Nanobody mutations at the surface of DsrE

The target is the archaeal sulfur reduction protein DsrE, or possibly one domain of it. The binding site combines loops, including the N-terminal stretch, with parts of helices and strands.

Target sequence: MFKEDLCLRKTLTIILYRGPYASQRVDVGLAIAEKALERGYGVNIFLYMDAVHAPKKGQMPRYFPNVGEKLRALAEKGARIRACSRCAAARGYVEEDAKDGVYPTSQYVDGVAIVNLRELGDWIKLSDKVIVI

Starting nanobody: QVQLVESGGGMVQPGGSLRLSCAASGFIFKFYAMSWVRRAPGKGPEWVSTITTGGKYKSYADSVKGRFTISRDNAKNTLYLQMNSLKPEDTALYYCANEDTRAPPKADDHWGQGTQVTVSS

Predicted complex (target, then binder):
């Protein structure tokens, strides 16, 4: 109720499904997210499929920007960053059952949570723009 | 279930200060941006301030900039609003929300019951 009466920001949802360092798709997606934040958009980033590897702790790329650190920094700047629980579980990131809609993991940088795919459905319905990269 | 409990409101003279608190439970607090919203008598809700998940970035409505400071303690699951140089126009019921209320809504948005701030001579 209250939200309908507020002056809401325009919002962008970015769905990433390619892994880090296999192509530049993640890098492009994160650059778009950063620019959208600078332009005053609310930004959601949903990590799907192999993109669930992107927020893994301990990445030490020699010749690439650090994707995990970029995600952490974007979350600090207000991006809402979530990873698909089914995709993350299949890849070994889910360590226990959900607690309050979030699957705890010790393997991700701060600011990124593993959640049920239902959350993405809500984002798609309610965002002003959705892009898939 | 998400619970948000505001406290710290009260009656204060113009120029005074108050510190509001919002105790959060039922969700993993550190993963959510948090906001303060206020509703003055007979008026619609007004966004006041938002703080990011780690607390590094803070945003304020023009009407409160320089007078209000938002902060959070992720270890205590608590959100704060320090209100200084209070004016009669700040009189309102103050709510916290477990999201940036300017950002895209999601299904289970929650608001507390609010805490009343009254600024009058």
């Amino acid at each position: 109720m209250f939200k309908e009466d507020l002056c809401l920001r325009k919002t962008l949802t970015i769905i990433l499904y390619r892994g880090p360092y296999a192509s530049q798709r993640v890098d492009v997606g994160l650059a778009i997210a950063e620019k959208a934040l600078e332009r005053g958009y609310g930004v959601n980033i949903f990590l799907y499929m192999d993109a669930v590897h992107a927020p893994k702790k301990g990445q030490m790329p020699r010749y690439f920007p650090n994707v995990g650190e970029k995600l952490r920094a974007l979350a600090e700047k207000g991006a809402r960053i979530r990873a698909c629980s089914r995709c993350a579980a299949a890849r070994g990131y889910v360590e226990e059952d959900a607690k309050d809609g979030v699957y705890p993991t010790s393997q991700y940088v701060d600011g990124v949570a593993i959640v049920n795919l239902r959350e993405l459905g809500d984002w798609i319905k309610l965002s002003d723009k959705v892009i898939v990269i | 279930q998400v619970q948000l409990v505001e406290s710290g409101g009260g009656m204060v003279q113009p120029g005074g200060s108050l510190r509001l608190s919002c105790a959060a439970s039922g969700f993993i607090f550190k993963f959510y941006a948090m906001s303060w919203v206020r509703r003055a008598p007979g008026k619609g809700p007004e966004w006041v301030s938002t703080i990011t998940t780690g607390g590094k970035y803070k945003s304020y409505a023009d009407s409160v900039k320089g007078r209000f400071t938002i902060s959070r303690d992720n270890a205590k699951n608590t959100l704060y609003l320090q209100m200084n140089s209070l004016k009669p126009e700040d009189t309102a019921l103050y709510y916290c929300a477990n999201e940036d209320t300017r950002a895209p809504p999601k299904a289970d948005d929650h608001w507390g019951q609010g805490t009343q701030v009254t600024v009058s001579s």

All structures and binding effects described here come from computation, and none has been measured. Numbering runs sequentially along each chain, without an antibody numbering scheme. Each step mutates the template, meaning the best binder so far, and is judged against it.

Step 1. What does I28W do in CDR1?

Prediction: The variant is expected to be a much stronger binder and becomes the template. Isoleucine rests against target V102, whereas tryptophan also reaches K99 and P104 and hydrogen-bonds to the V102 backbone. Wider coverage of this loop may help in this sequence context.

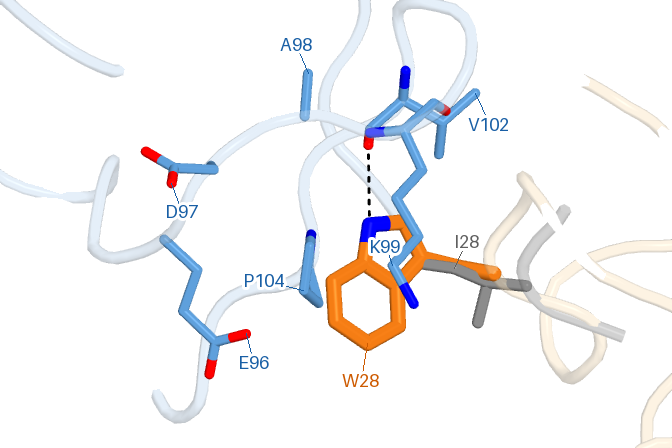
I28W beside target K99, V102 and P104, with the old side chain gray, the new one orange and target residues blue. Dashes in these pictures mark polar contacts in a single prediction; the description keeps to bonds found in a majority of the models.

Step 2. How does F31V, also in CDR1, fare?

Prediction: Expected binding is about the same, so the template stays. The smaller valine gives up target P104, G111 and V112 but keeps the A113 contact and the backbone hydrogen bond to R82. The ring seems dispensable.

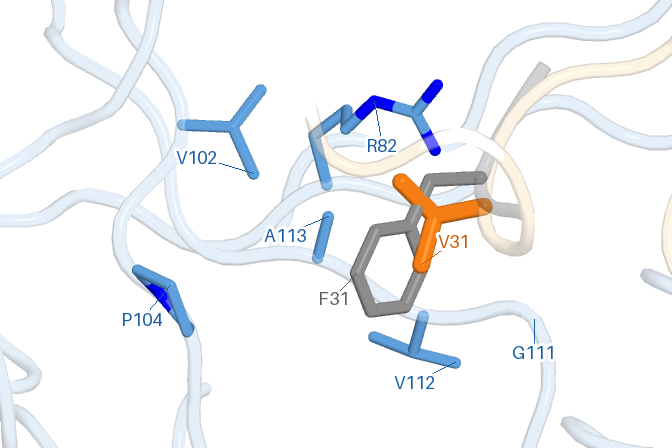
F31V with target R82, G111, V112 and A113.

Step 3. What follows from W28F/Y57H, spanning CDR1 and CDR2?

Prediction: A weaker binder is expected. Phenylalanine preserves the packing but lacks tryptophan's ring NH, and the hydrogen bond to target V102 disappears. Histidine stays against target E76 and K77, adding a bond to the E76 backbone. Neither mutation can be blamed separately.

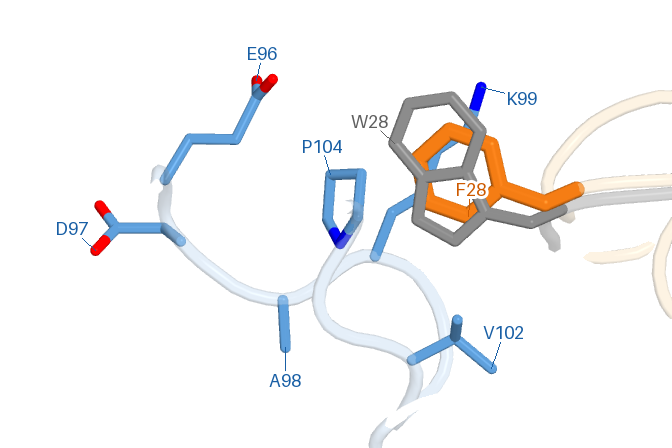
W28F with target K99, V102 and P104.

Step 4. What about F31V/E99Q, in CDR1 and CDR3?

Prediction: This is expected to be a stronger binder, and both mutations enter the template. Valine again keeps target R82 and A113. Binder E99 forms a salt bridge with target R80, while glutamine has no lasting partner. Since F31V alone changes little, E99Q appears to help alongside it, perhaps by removing the charge that approaches target E119 in step 2.

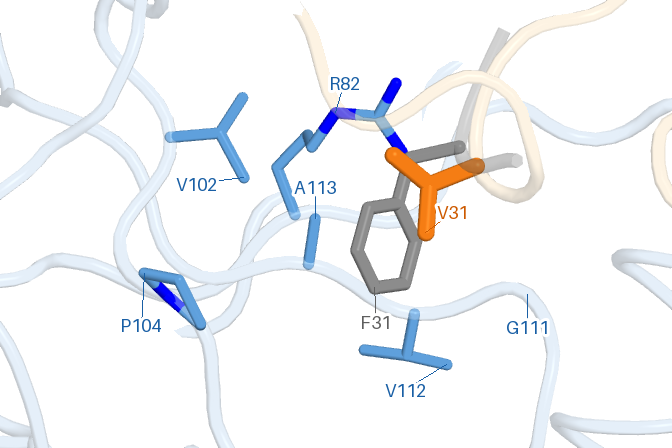
F31V with target R82, P104 and A113.

Step 5. How does T52N in CDR2 compare?

Prediction: It is expected to give a much weaker binder. Threonine sits against target E76 and G78 and hydrogen-bonds to the E76 backbone. Asparagine only grazes target D110 as the nanobody shifts, suggesting that its amide cannot stand in for the compact hydroxyl side chain.

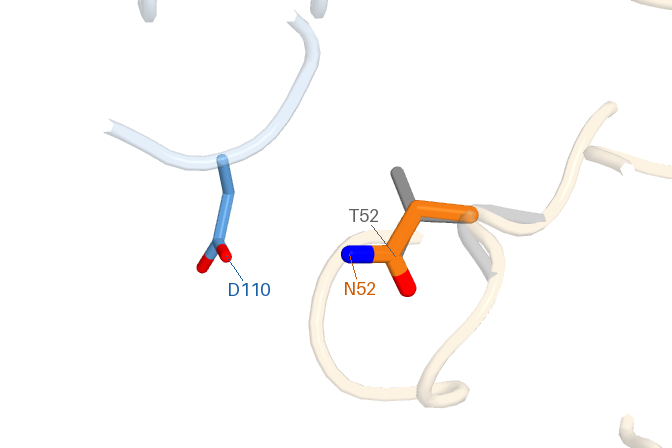
T52N near target D110, with the old binder overlaid on the new pose.

Step 6. What happens with Y32I in CDR1?

Prediction: A far weaker binder is expected. Tyrosine lies against target V102, which isoleucine scarcely reaches. The nanobody moves, and its V31 loses the backbone bond to target R82. The aromatic ring may help seat CDR1.

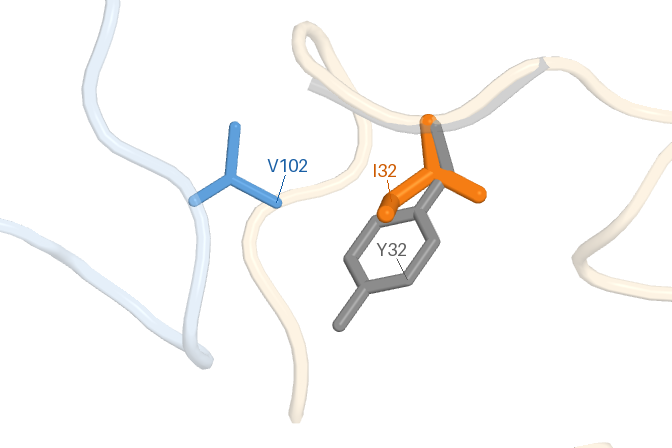
Y32I near target V102, with the old binder overlaid on the new pose.

Step 7. What is the effect of W28S?

Prediction: The variant is expected to be a weaker binder. Tryptophan covers target V102 and P104, while serine merely brushes V102. A small polar group probably offers this nonpolar patch too little surface.

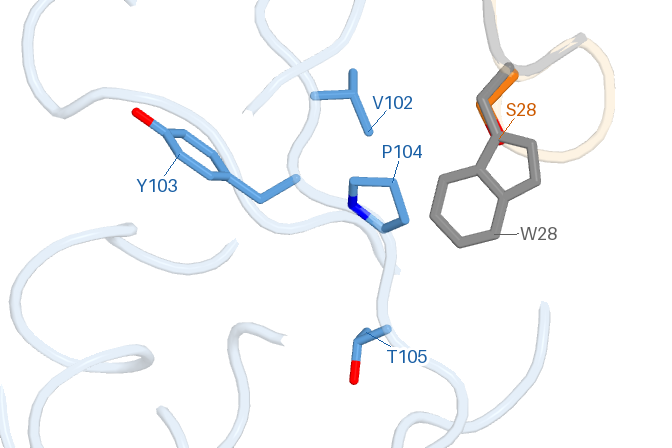
W28S with target V102 and P104.

Step 8. How does F27S in CDR1 turn out?

Prediction: Binding is expected to be much weaker. Phenylalanine contacts target D100, but serine finds no stable partner. Binder W28 and Y32 also lose their packing on that target loop, so the ring may organize its neighbors.

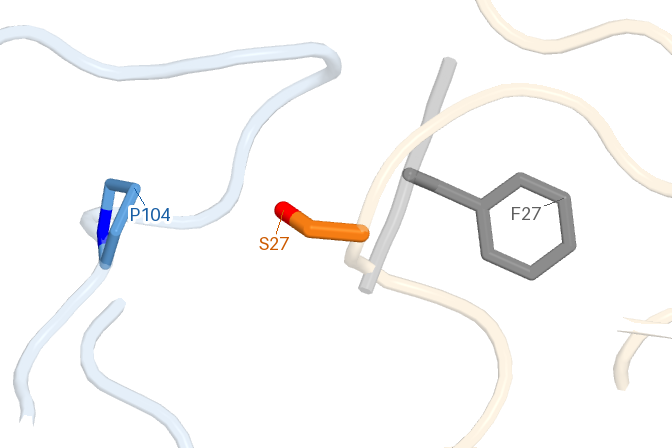
F27S near target P104, with the old binder overlaid on the new pose.

Step 9. What does R102Y/K106G do in CDR3?

Prediction: The pair is expected to make a far weaker binder. In the template, R102 pairs backbone to backbone with target R9, and K106 lies along target D122, W123 and L126. The variant cannot be placed reliably, leaving its contacts and each mutation's share unknown.

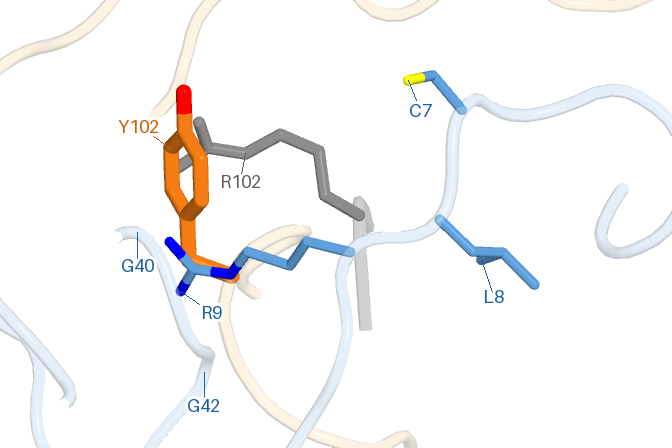
R102Y near target C7, L8 and R9, with the variant overlaid on the earlier pose.

Step 10. What comes of the CDR3 charge reversal D108K?

Prediction: A weaker binder is the expected result. Aspartate sits near the like charges of target E119 and D122, whereas lysine skims target D100 and G101. Relieving that repulsion might seem useful, so the contacts leave the outcome unexplained.

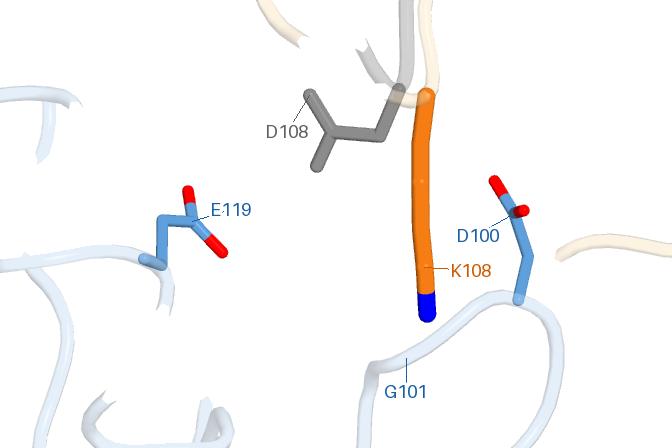
D108K with target D100, G101 and E119.

Step 11. How does G54N in CDR2 fare?

Prediction: This is expected to be a much weaker binder. Glycine has no regular target contact, and asparagine adds a hydrogen bond to target E76. However, the nanobody shifts, losing contacts that include its R102 backbone bond to target R9. The loop may need glycine's small size or flexibility.

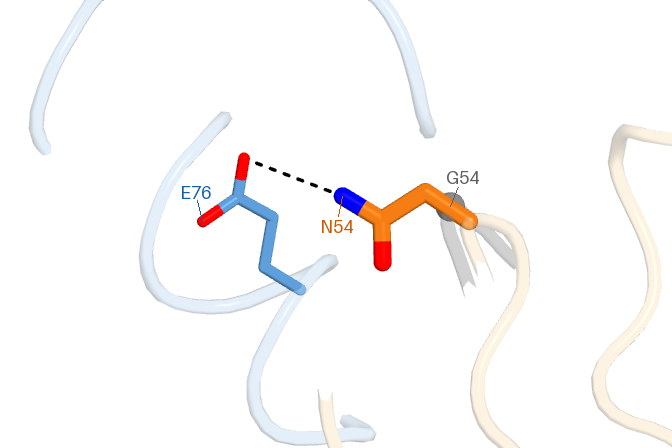
G54N with target E76.

Step 12. What does R102Y do alone?

Prediction: By itself, it is expected to yield a far weaker binder. Tyrosine still touches target R9 and reaches G42 and G78, but the backbone pairing with R9 is gone. This mutation could account for step 9, leaving the effect of K106G open.

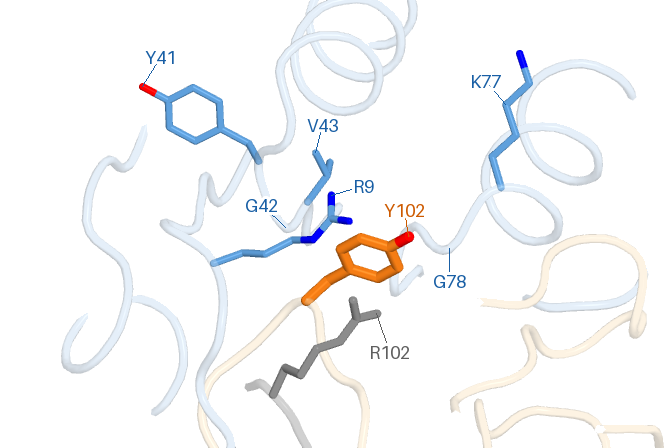
R102Y near target R9, G42 and G78, with the old binder overlaid on the new pose.

Step 13. What about D100N in the binder's CDR3?

Prediction: A much weaker binder is expected. Aspartate forms a salt bridge with target R9, which the similarly sized but neutral asparagine cannot make. The charge probably matters, although the variant's placement is too uncertain to assign contacts.

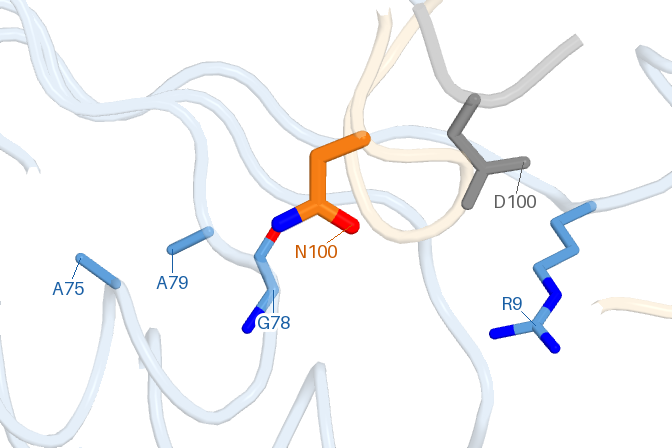
D100N with target R9, A75 and G78.

Step 14. How does R102Q compare?

Prediction: It is expected to be a far weaker binder. Glutamine retains both the backbone bond and the packing with target R9 while removing a close pair of positive charges. These contacts do not explain the loss.

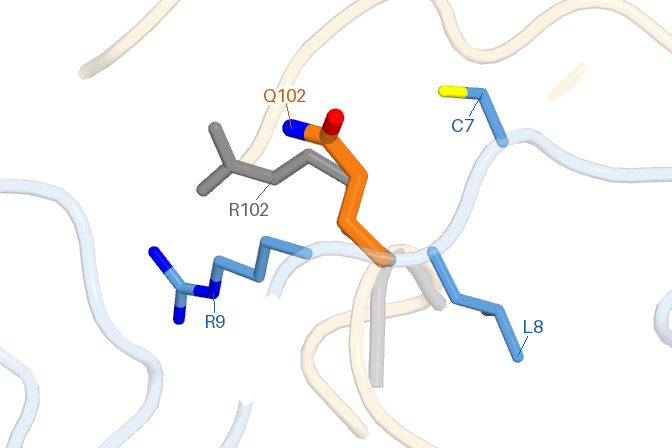
R102Q with target C7, L8 and R9.

Step 15. What happens when W28I restores the starting residue?

Prediction: The result is expected to be a stronger binder, and it becomes the template. Both side chains contact target V102 and P104, so the contacts give no clear cause. Tryptophan's extra interactions from step 1 are already absent after F31V/E99Q, which may be why its bulk no longer pays.

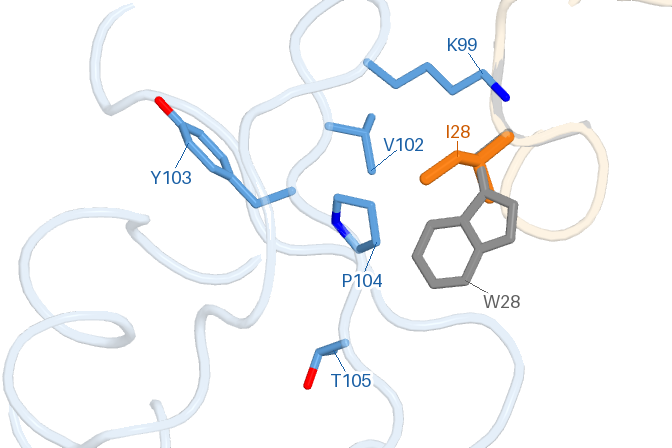
W28I with target K99, V102 and P104.

Step 16. What follows from F27S/T101S, in CDR1 and CDR3?

Prediction: Together they are expected to make a much weaker binder. Template F27 meets target D100, and T101 lightly touches target L6 and C7. No dependable arrangement emerges for the variant. F27S is costly alone in step 8, so T101S cannot be judged.

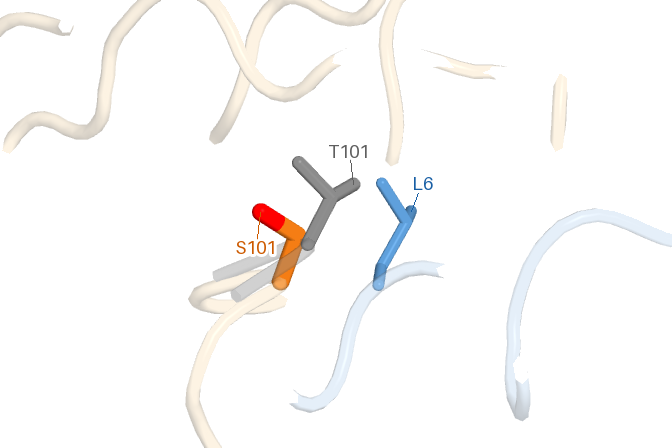
T101S with target L6.

Step 17. What is the effect of R102G?

Prediction: A far weaker binder is expected. Arginine's packing against target R9 is unavailable to glycine, and the variant's position on the target is uncertain. Alongside the tyrosine and glutamine results, this suggests a need for arginine's particular side chain.

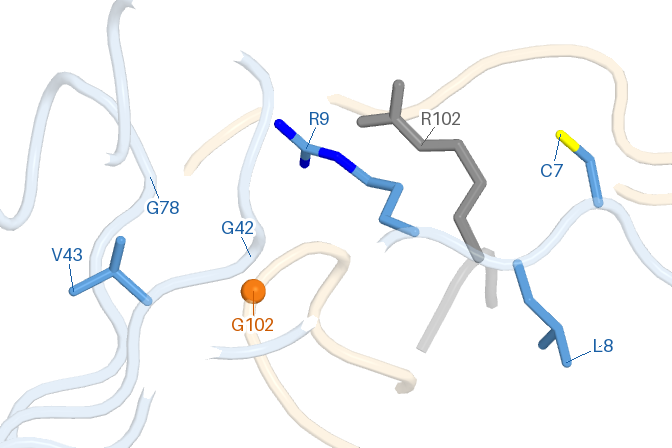
R102G near target C7, L8 and R9, with the variant overlaid on the earlier pose.

Step 18. How does V31F fare on this template?

Prediction: The variant is expected to be a much weaker binder. Phenylalanine keeps target R82 and A113 and adds V102, G111 and V112, but binder V2, I28 and Y32 lose contacts with target D100, P104 and V102, respectively. The ring may unsettle its neighbors here, though step 2 indicates that this depends on the surrounding sequence.

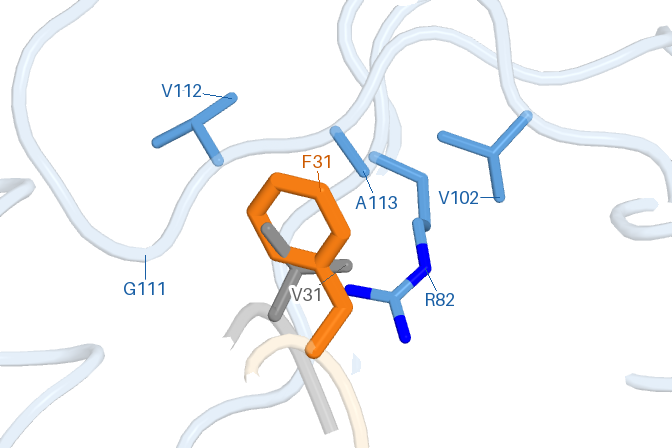
V31F with target R82, V102, G111, V112 and A113.

The best design overall is the template from step 15, expected to be a much stronger binder than the start. With position 28 back at isoleucine, it differs only by F31V/E99Q, and its interface is predicted with confidence.

Final nanobody: QVQLVESGGGMVQPGGSLRLSCAASGFIFKVYAMSWVRRAPGKGPEWVSTITTGGKYKSYADSVKGRFTISRDNAKNTLYLQMNSLKPEDTALYYCANQDTRAPPKADDHWGQGTQVTVSS

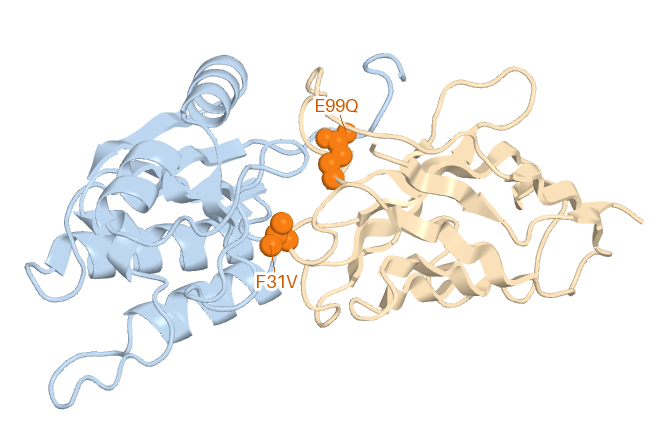
The final complex, with the target pale blue, the binder pale orange and the F31V/E99Q side chains as orange spheres.

Against DsrE, the predictions favor a CDR1 that covers the target loop from D100 to P104 with aromatic F27 and Y32 and a hydrophobic residue at 28. Isoleucine is preferred there when the binder also carries compact V31 and neutral Q99. In CDR2 they favor T52, bonded to the target E76 backbone, and glycine at 54. In CDR3 they favor acidic D100 and arginine at 102, both engaging target R9. Framework V37, R39, P45, Y95 and W111 cover the nonpolar target patch of M1, F2 and L6, although no step tests them.

The predictions argue against serine at binder positions 27 and 28, asparagine at 52, 54 or 100, and replacing R102 or reversing D108 merely because a like charge lies nearby. They also disfavor local contacts gained at the expense of the rest of the interface.